Fitting a nanobody loop to PqqD

A surface that mixes oily and charged side chains poses an awkward problem: a binder has to cover the hydrophobic parts without stranding the polar groups beside them. The site considered here, on bacterial coenzyme PQQ synthesis protein D (PqqD), has that mixture, spread across helices and an exposed strand. All structures and binding outcomes below come from computational prediction, and none has been measured.

The target sequence: MQTTFSEALHSNRNRLIRRTKDAISTELDGETVILNIDTGIYSGLDQVGTTIWNTLAEPATFFNLKERIMADYEVSEQRCSDDLCAFLDELLKNRLITLDDGETA

The starting nanobody: QVQLQESGGGLVQAGGSLRLSCAASRSIDSFNSMNWYRQPPGMQRELVATITSGGSTNYADSVKGRFTISRDRARNTVYLQMNSLKPEDTGVYYCNAVLAFGNDKLNIKYWGQGTQVTVSS

Numbering runs sequentially along each chain, with no antibody scheme. The nanobody starts out binding mainly through its CDR3 loop, where all the mutations lie. Its F101, L106 and I108 gather around target F87, N107 and K109 meet target D46, and Y110 hydrogen-bonds to target E90 and N94. Each mutant is compared with the parent, meaning the best design so far.

K105G is expected to enhance affinity. The lysine only grazes target V48, whereas glycine lies lightly along the target's D46 to G49 stretch, and binder F101 gains contact with target E90. Removing a long, underused side chain may let the loop settle closer. This mutant becomes the parent.

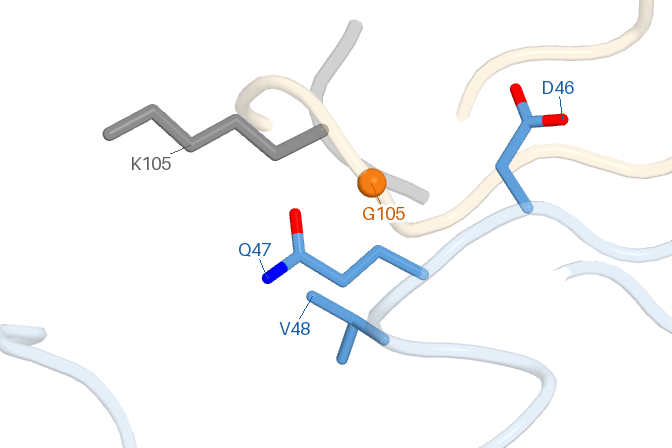
K105G near target D46, Q47 and V48, with the old side chain in gray, the new one in orange and target residues in blue. In every panel, a dashed line is a polar contact in that particular model; the discussion ignores those that don't recur across predictions.

G102K gives a poorer predicted binder. Glycine skims target R79 and D83, while lysine rests against R79. Binder N103 gains a backbone hydrogen bond to D83, but F101 loses its contact with target E90. Placing one positive side chain beside another may be part of the cost.

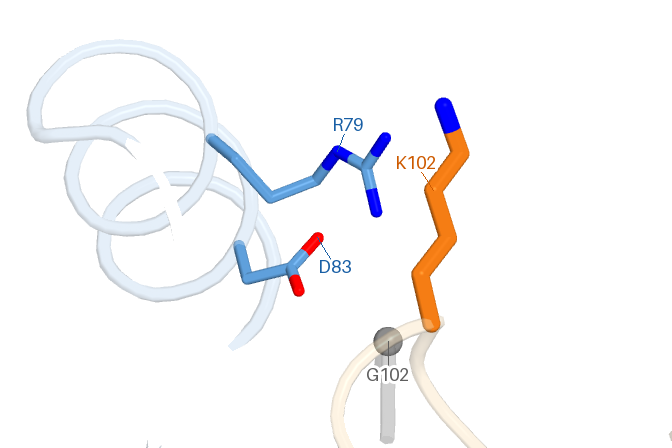
G102K with target R79 and D83.

N107S is predicted to be tolerated, with no real gain. Serine keeps a hydrogen bond to target D46, and backbone bonds to that residue appear at binder positions 106 and 107, but K109 loses its salt bridge to it. The exchanges seem to cancel, and the parent keeps asparagine.

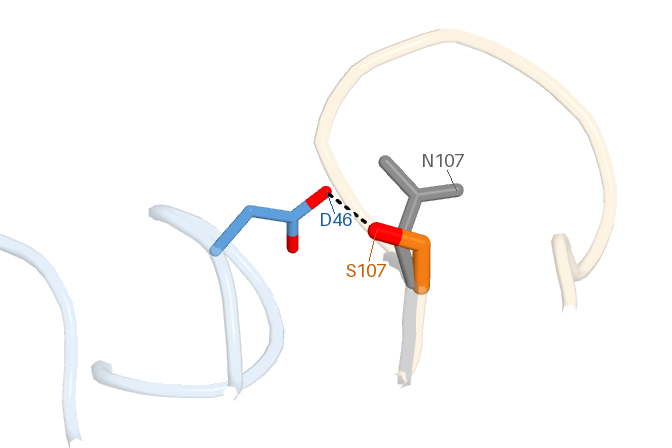
N107S beside target D46.

L106V is far less likely to bind, by the model. The parent's leucine nestles among target V48, I52, D83 and F87, and with valine the nanobody cannot be placed reliably. Valine is also hydrophobic, but it is shorter and branches nearer the backbone, so reach and shape probably matter here.

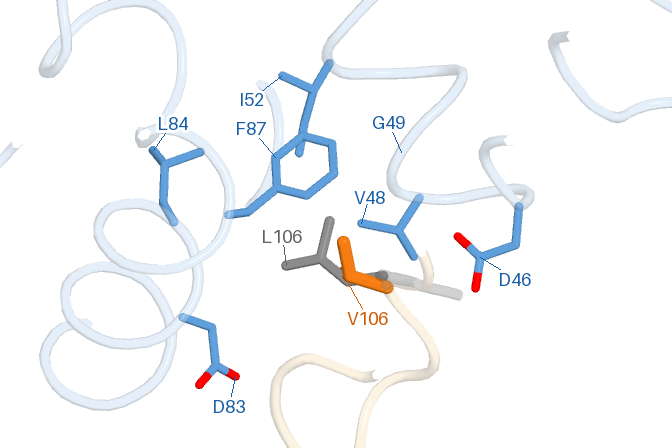
L106V among target D46, V48, G49, I52, D83, L84 and F87.

With F101L, the modelled interaction gets weaker. Phenylalanine covers target A86, F87 and E90, and leucine keeps only the last two. New backbone hydrogen bonds, from binder N107 to target D46 and binder W111 to target Y42, do not compensate. A flat ring may cover this helix better.

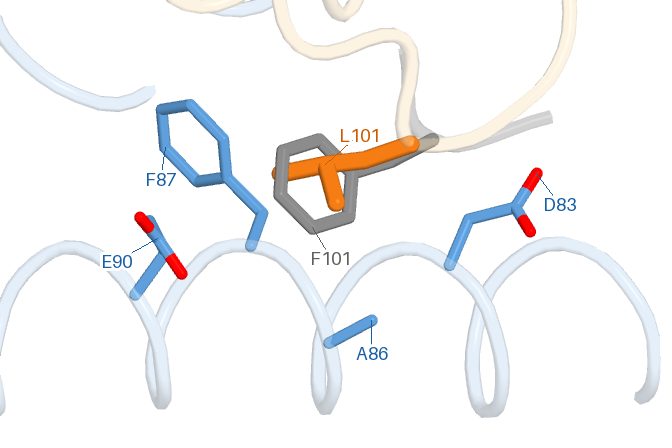
F101L with target D83, A86, F87 and E90.

F101Y+I108F is predicted to be advantageous. Tyrosine 101 stays on target A86 and F87 and hydrogen-bonds to E90. At 108, isoleucine contacts target F87 and E90, while phenylalanine also reaches S43, L45, L91, N94 and L96, spanning the largely hydrophobic space between strand and helix. Binder N107 gains a backbone bond to target D46 as K109 loses its salt bridge. The wider coverage is an appealing explanation, but this pair cannot separate the two contributions. Both mutations are carried forward.

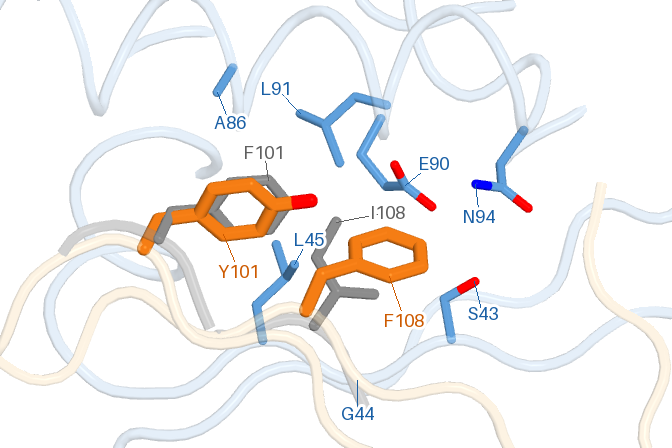
F101Y+I108F with target S43, G44, L45, A86, E90, L91 and N94.

Y110H is expected to reduce affinity sharply. Tyrosine lies against target N94 and hydrogen-bonds to both it and E90. Histidine retains only the E90 bond, and binder Y101 loses its own bond to E90. The smaller ring apparently cannot serve both partners.

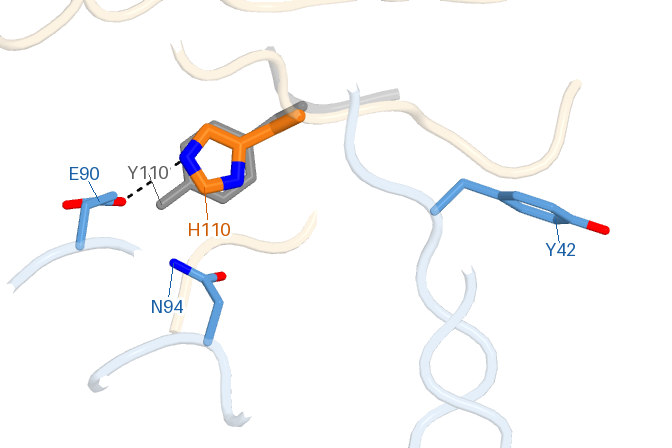
Y110H near target Y42, E90 and N94.

N103H+F108S makes a much poorer predicted binder. No dependable arrangement of the complex emerges. The original N103 only brushes target R79, whereas F108 fills a broad pocket that a small, polar serine would leave mostly empty. That makes F108S the likelier cause, although the mutations are not separated.

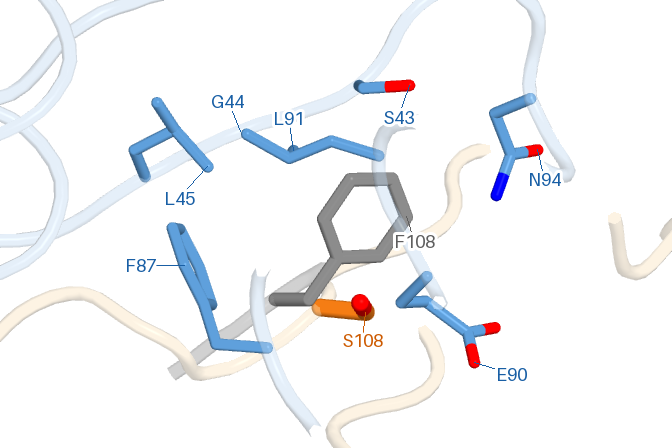
F108S, laid onto the parent's pose, with target S43, G44, L45, F87, E90, L91 and N94.

Y101F+L106H is predicted to be severely damaging. The model finds no convincing way to dock it. Position 101 gives up the hydroxyl that bonds to target E90, and 106 swaps a leucine beside target V48, D83 and F87 for a polar ring. Since earlier parents have phenylalanine at 101, suspicion falls mainly on the histidine.

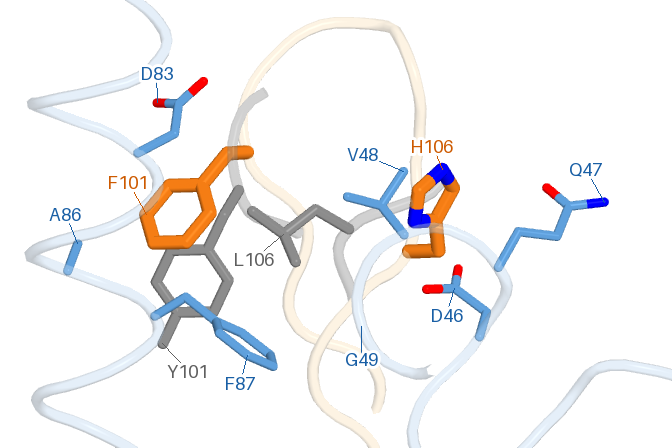
Y101F+L106H, laid onto the parent's pose, with target D46, Q47, V48, G49, D83, A86 and F87.

With Y110R, the modelled interaction gets much weaker. Arginine keeps a hydrogen bond to target N94 and touches I41, but the bond to E90 disappears, and binder F108 loses contact with target F87. Arginine might seem a natural partner for E90, yet no salt bridge forms. Tyrosine's geometry seems to count for more than charge.

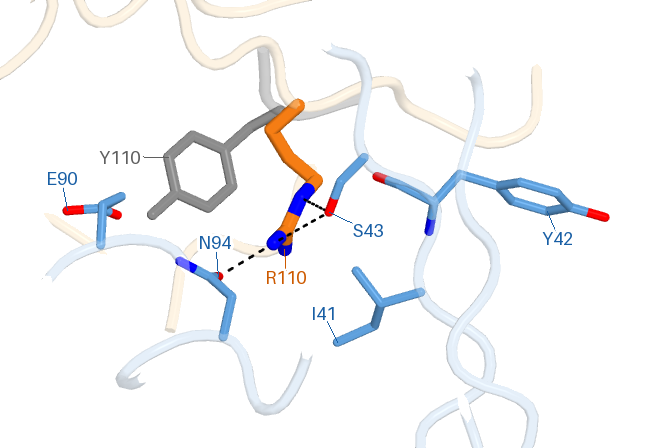
Y110R with target I41, Y42, S43, E90 and N94.

N103S leaves predicted affinity about the same. A glancing contact with target R79 gives way to equally light ones with V75 and D83, while binder Y110 gains contact with target E90. This position appears peripheral, and the mutation is not kept.

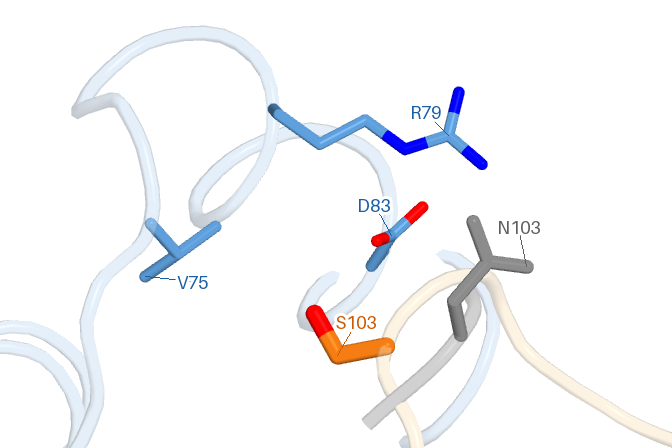
N103S near target V75, R79 and D83.

G102R is less likely to bind, by the model. Where glycine hardly meets the target, arginine forms salt bridges with D82 and D83, and further contacts appear around D83 and between binder K109 and target D46. However, it presses against the positive target R79, and hydrogen bonds from binder Y101 to E90 and the N107 backbone to D46 are lost. As with lysine, charge repulsion or the loss of glycine's flexibility may outweigh the gains.

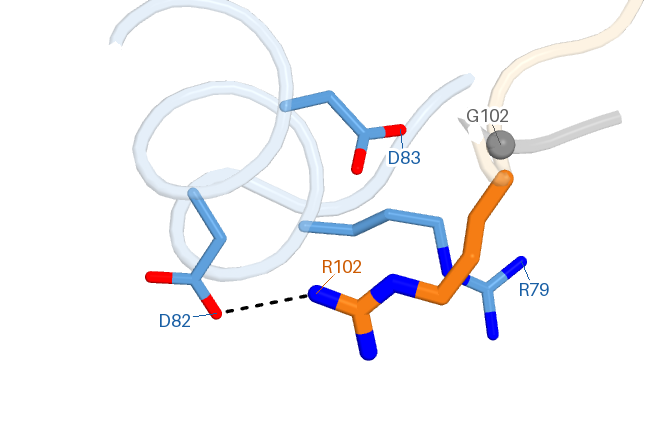
G102R with target R79, D82 and D83.

D104Y is a better predicted binder. Aspartate makes only marginal contact with target V48, while tyrosine lies against V48, V75 and D83 and hydrogen-bonds to D83. Binder Y101 also gains contact with D83, though it loses its bond to target E90. Tyrosine plausibly suits this mixed patch by offering a ring to the valines and a hydroxyl to the acid. This is the new parent.

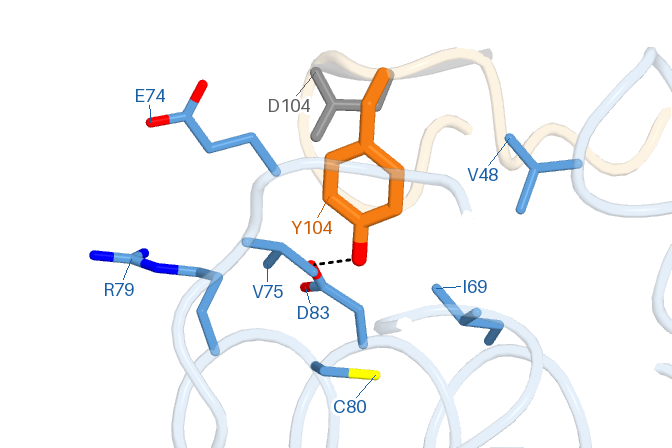
D104Y among target V48, I69, E74, V75, R79, C80 and D83.

Y101V+Y110D is expected to reduce affinity greatly. The complex no longer takes a trustworthy shape. One ring is removed from target D83, A86 and F87, and the other from E90 and N94, where aspartate could also repel E90. Either mutation might be responsible.

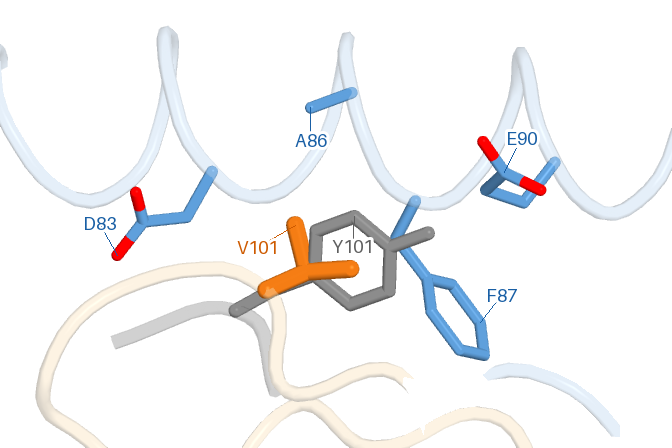
Y101V with target D83, A86, F87 and E90.

Y101F is predicted to be neutral. The ring stays on target A86 and F87, trading contact with D83 for E90. The hydroxyl is thus dispensable in this parent, which hints that I108F and L106H drive the outcomes of their respective pairs. Tyrosine stays.

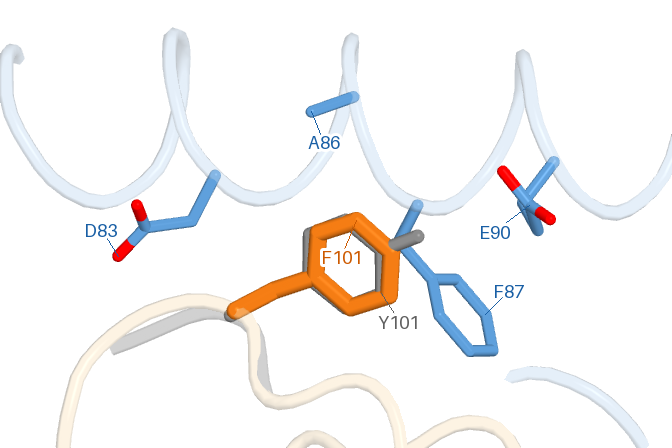
Y101F with target D83, A86, F87 and E90.

F108P is far less likely to bind, by the model. Its position on the target becomes too uncertain to read contacts from. Proline cannot match phenylalanine's reach toward target L45, L91 and L96, and it may also distort the backbone next to binder K109, which pairs with target G44.

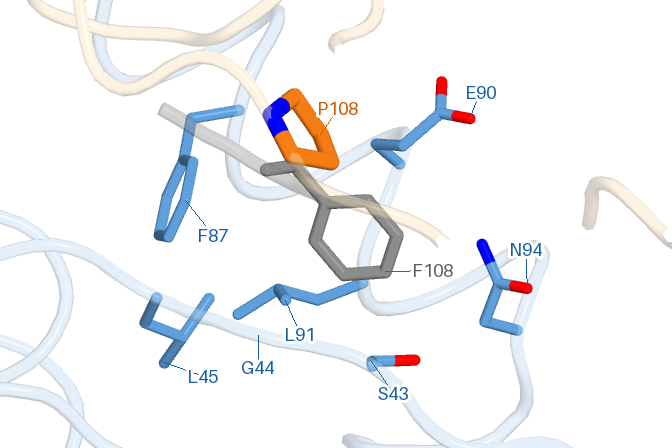
F108P, laid onto the parent's pose, with target S43, G44, L45, F87, E90, L91 and N94.

G105Y+Y110K is predicted to be strongly damaging. Glycine's backbone hydrogen bond to target V48 goes, and the new tyrosine only skims D46 and V48. Lysine 110 bonds to target N94 but not E90. Binder Y104 loses its V48 contact and its bond to target D83, although G102 gains a backbone bond to D83. Crowding at 105 and the missing ring at 110 could both contribute.

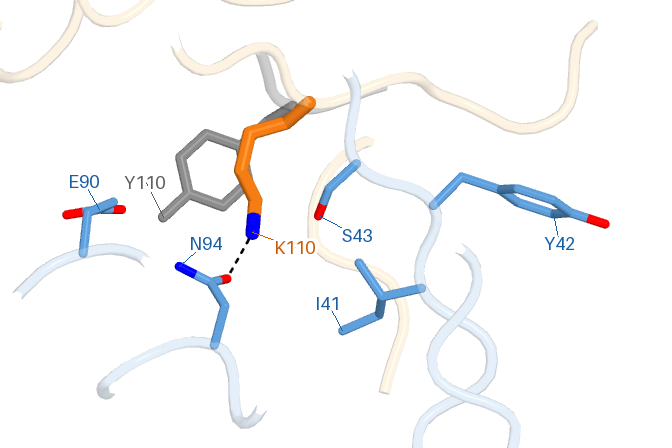
Y110K with target I41, Y42, S43, E90 and N94.

The best design overall is therefore F101Y+D104Y+K105G+I108F. It is a far better predicted binder than the start, though its modelled interface is only moderately confident.

The final sequence: QVQLQESGGGLVQAGGSLRLSCAASRSIDSFNSMNWYRQPPGMQRELVATITSGGSTNYADSVKGRFTISRDRARNTVYLQMNSLKPEDTGVYYCNAVLAYGNYGLNFKYWGQGTQVTVSS

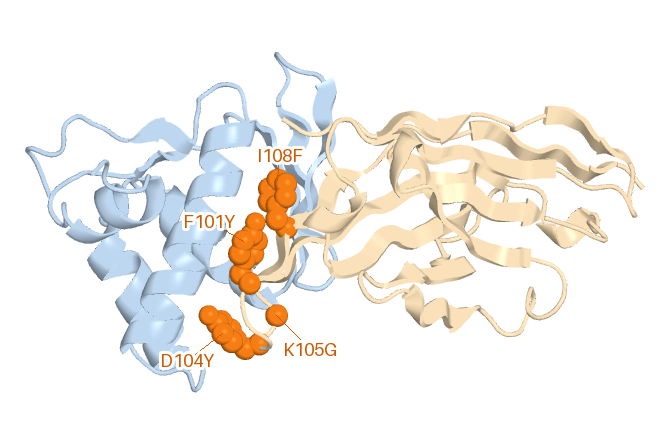
The final complex, with the target in pale blue, the nanobody in pale orange and side chains that differ from the start as orange spheres.

For this target, the predictions favor a hydrophobic core around its F87, built from the binder's leucine at 106, phenylalanine at 108 and either aromatic ring, phenylalanine or tyrosine, at 101. Tyrosines suit the mixed edges, with 104 meeting target V48, V75 and D83, and 110 bridging target E90 and N94. Glycine is preferred at 102 and 105, asparagine or serine serves at 103 and 107, and the backbones of binder K109 and W111 pair with the target's strand at G44 and Y42. The predictions argue against shrinking the core side chains or making them polar, replacing Y110, or putting a long positive side chain next to target R79, even when it brings new salt bridges.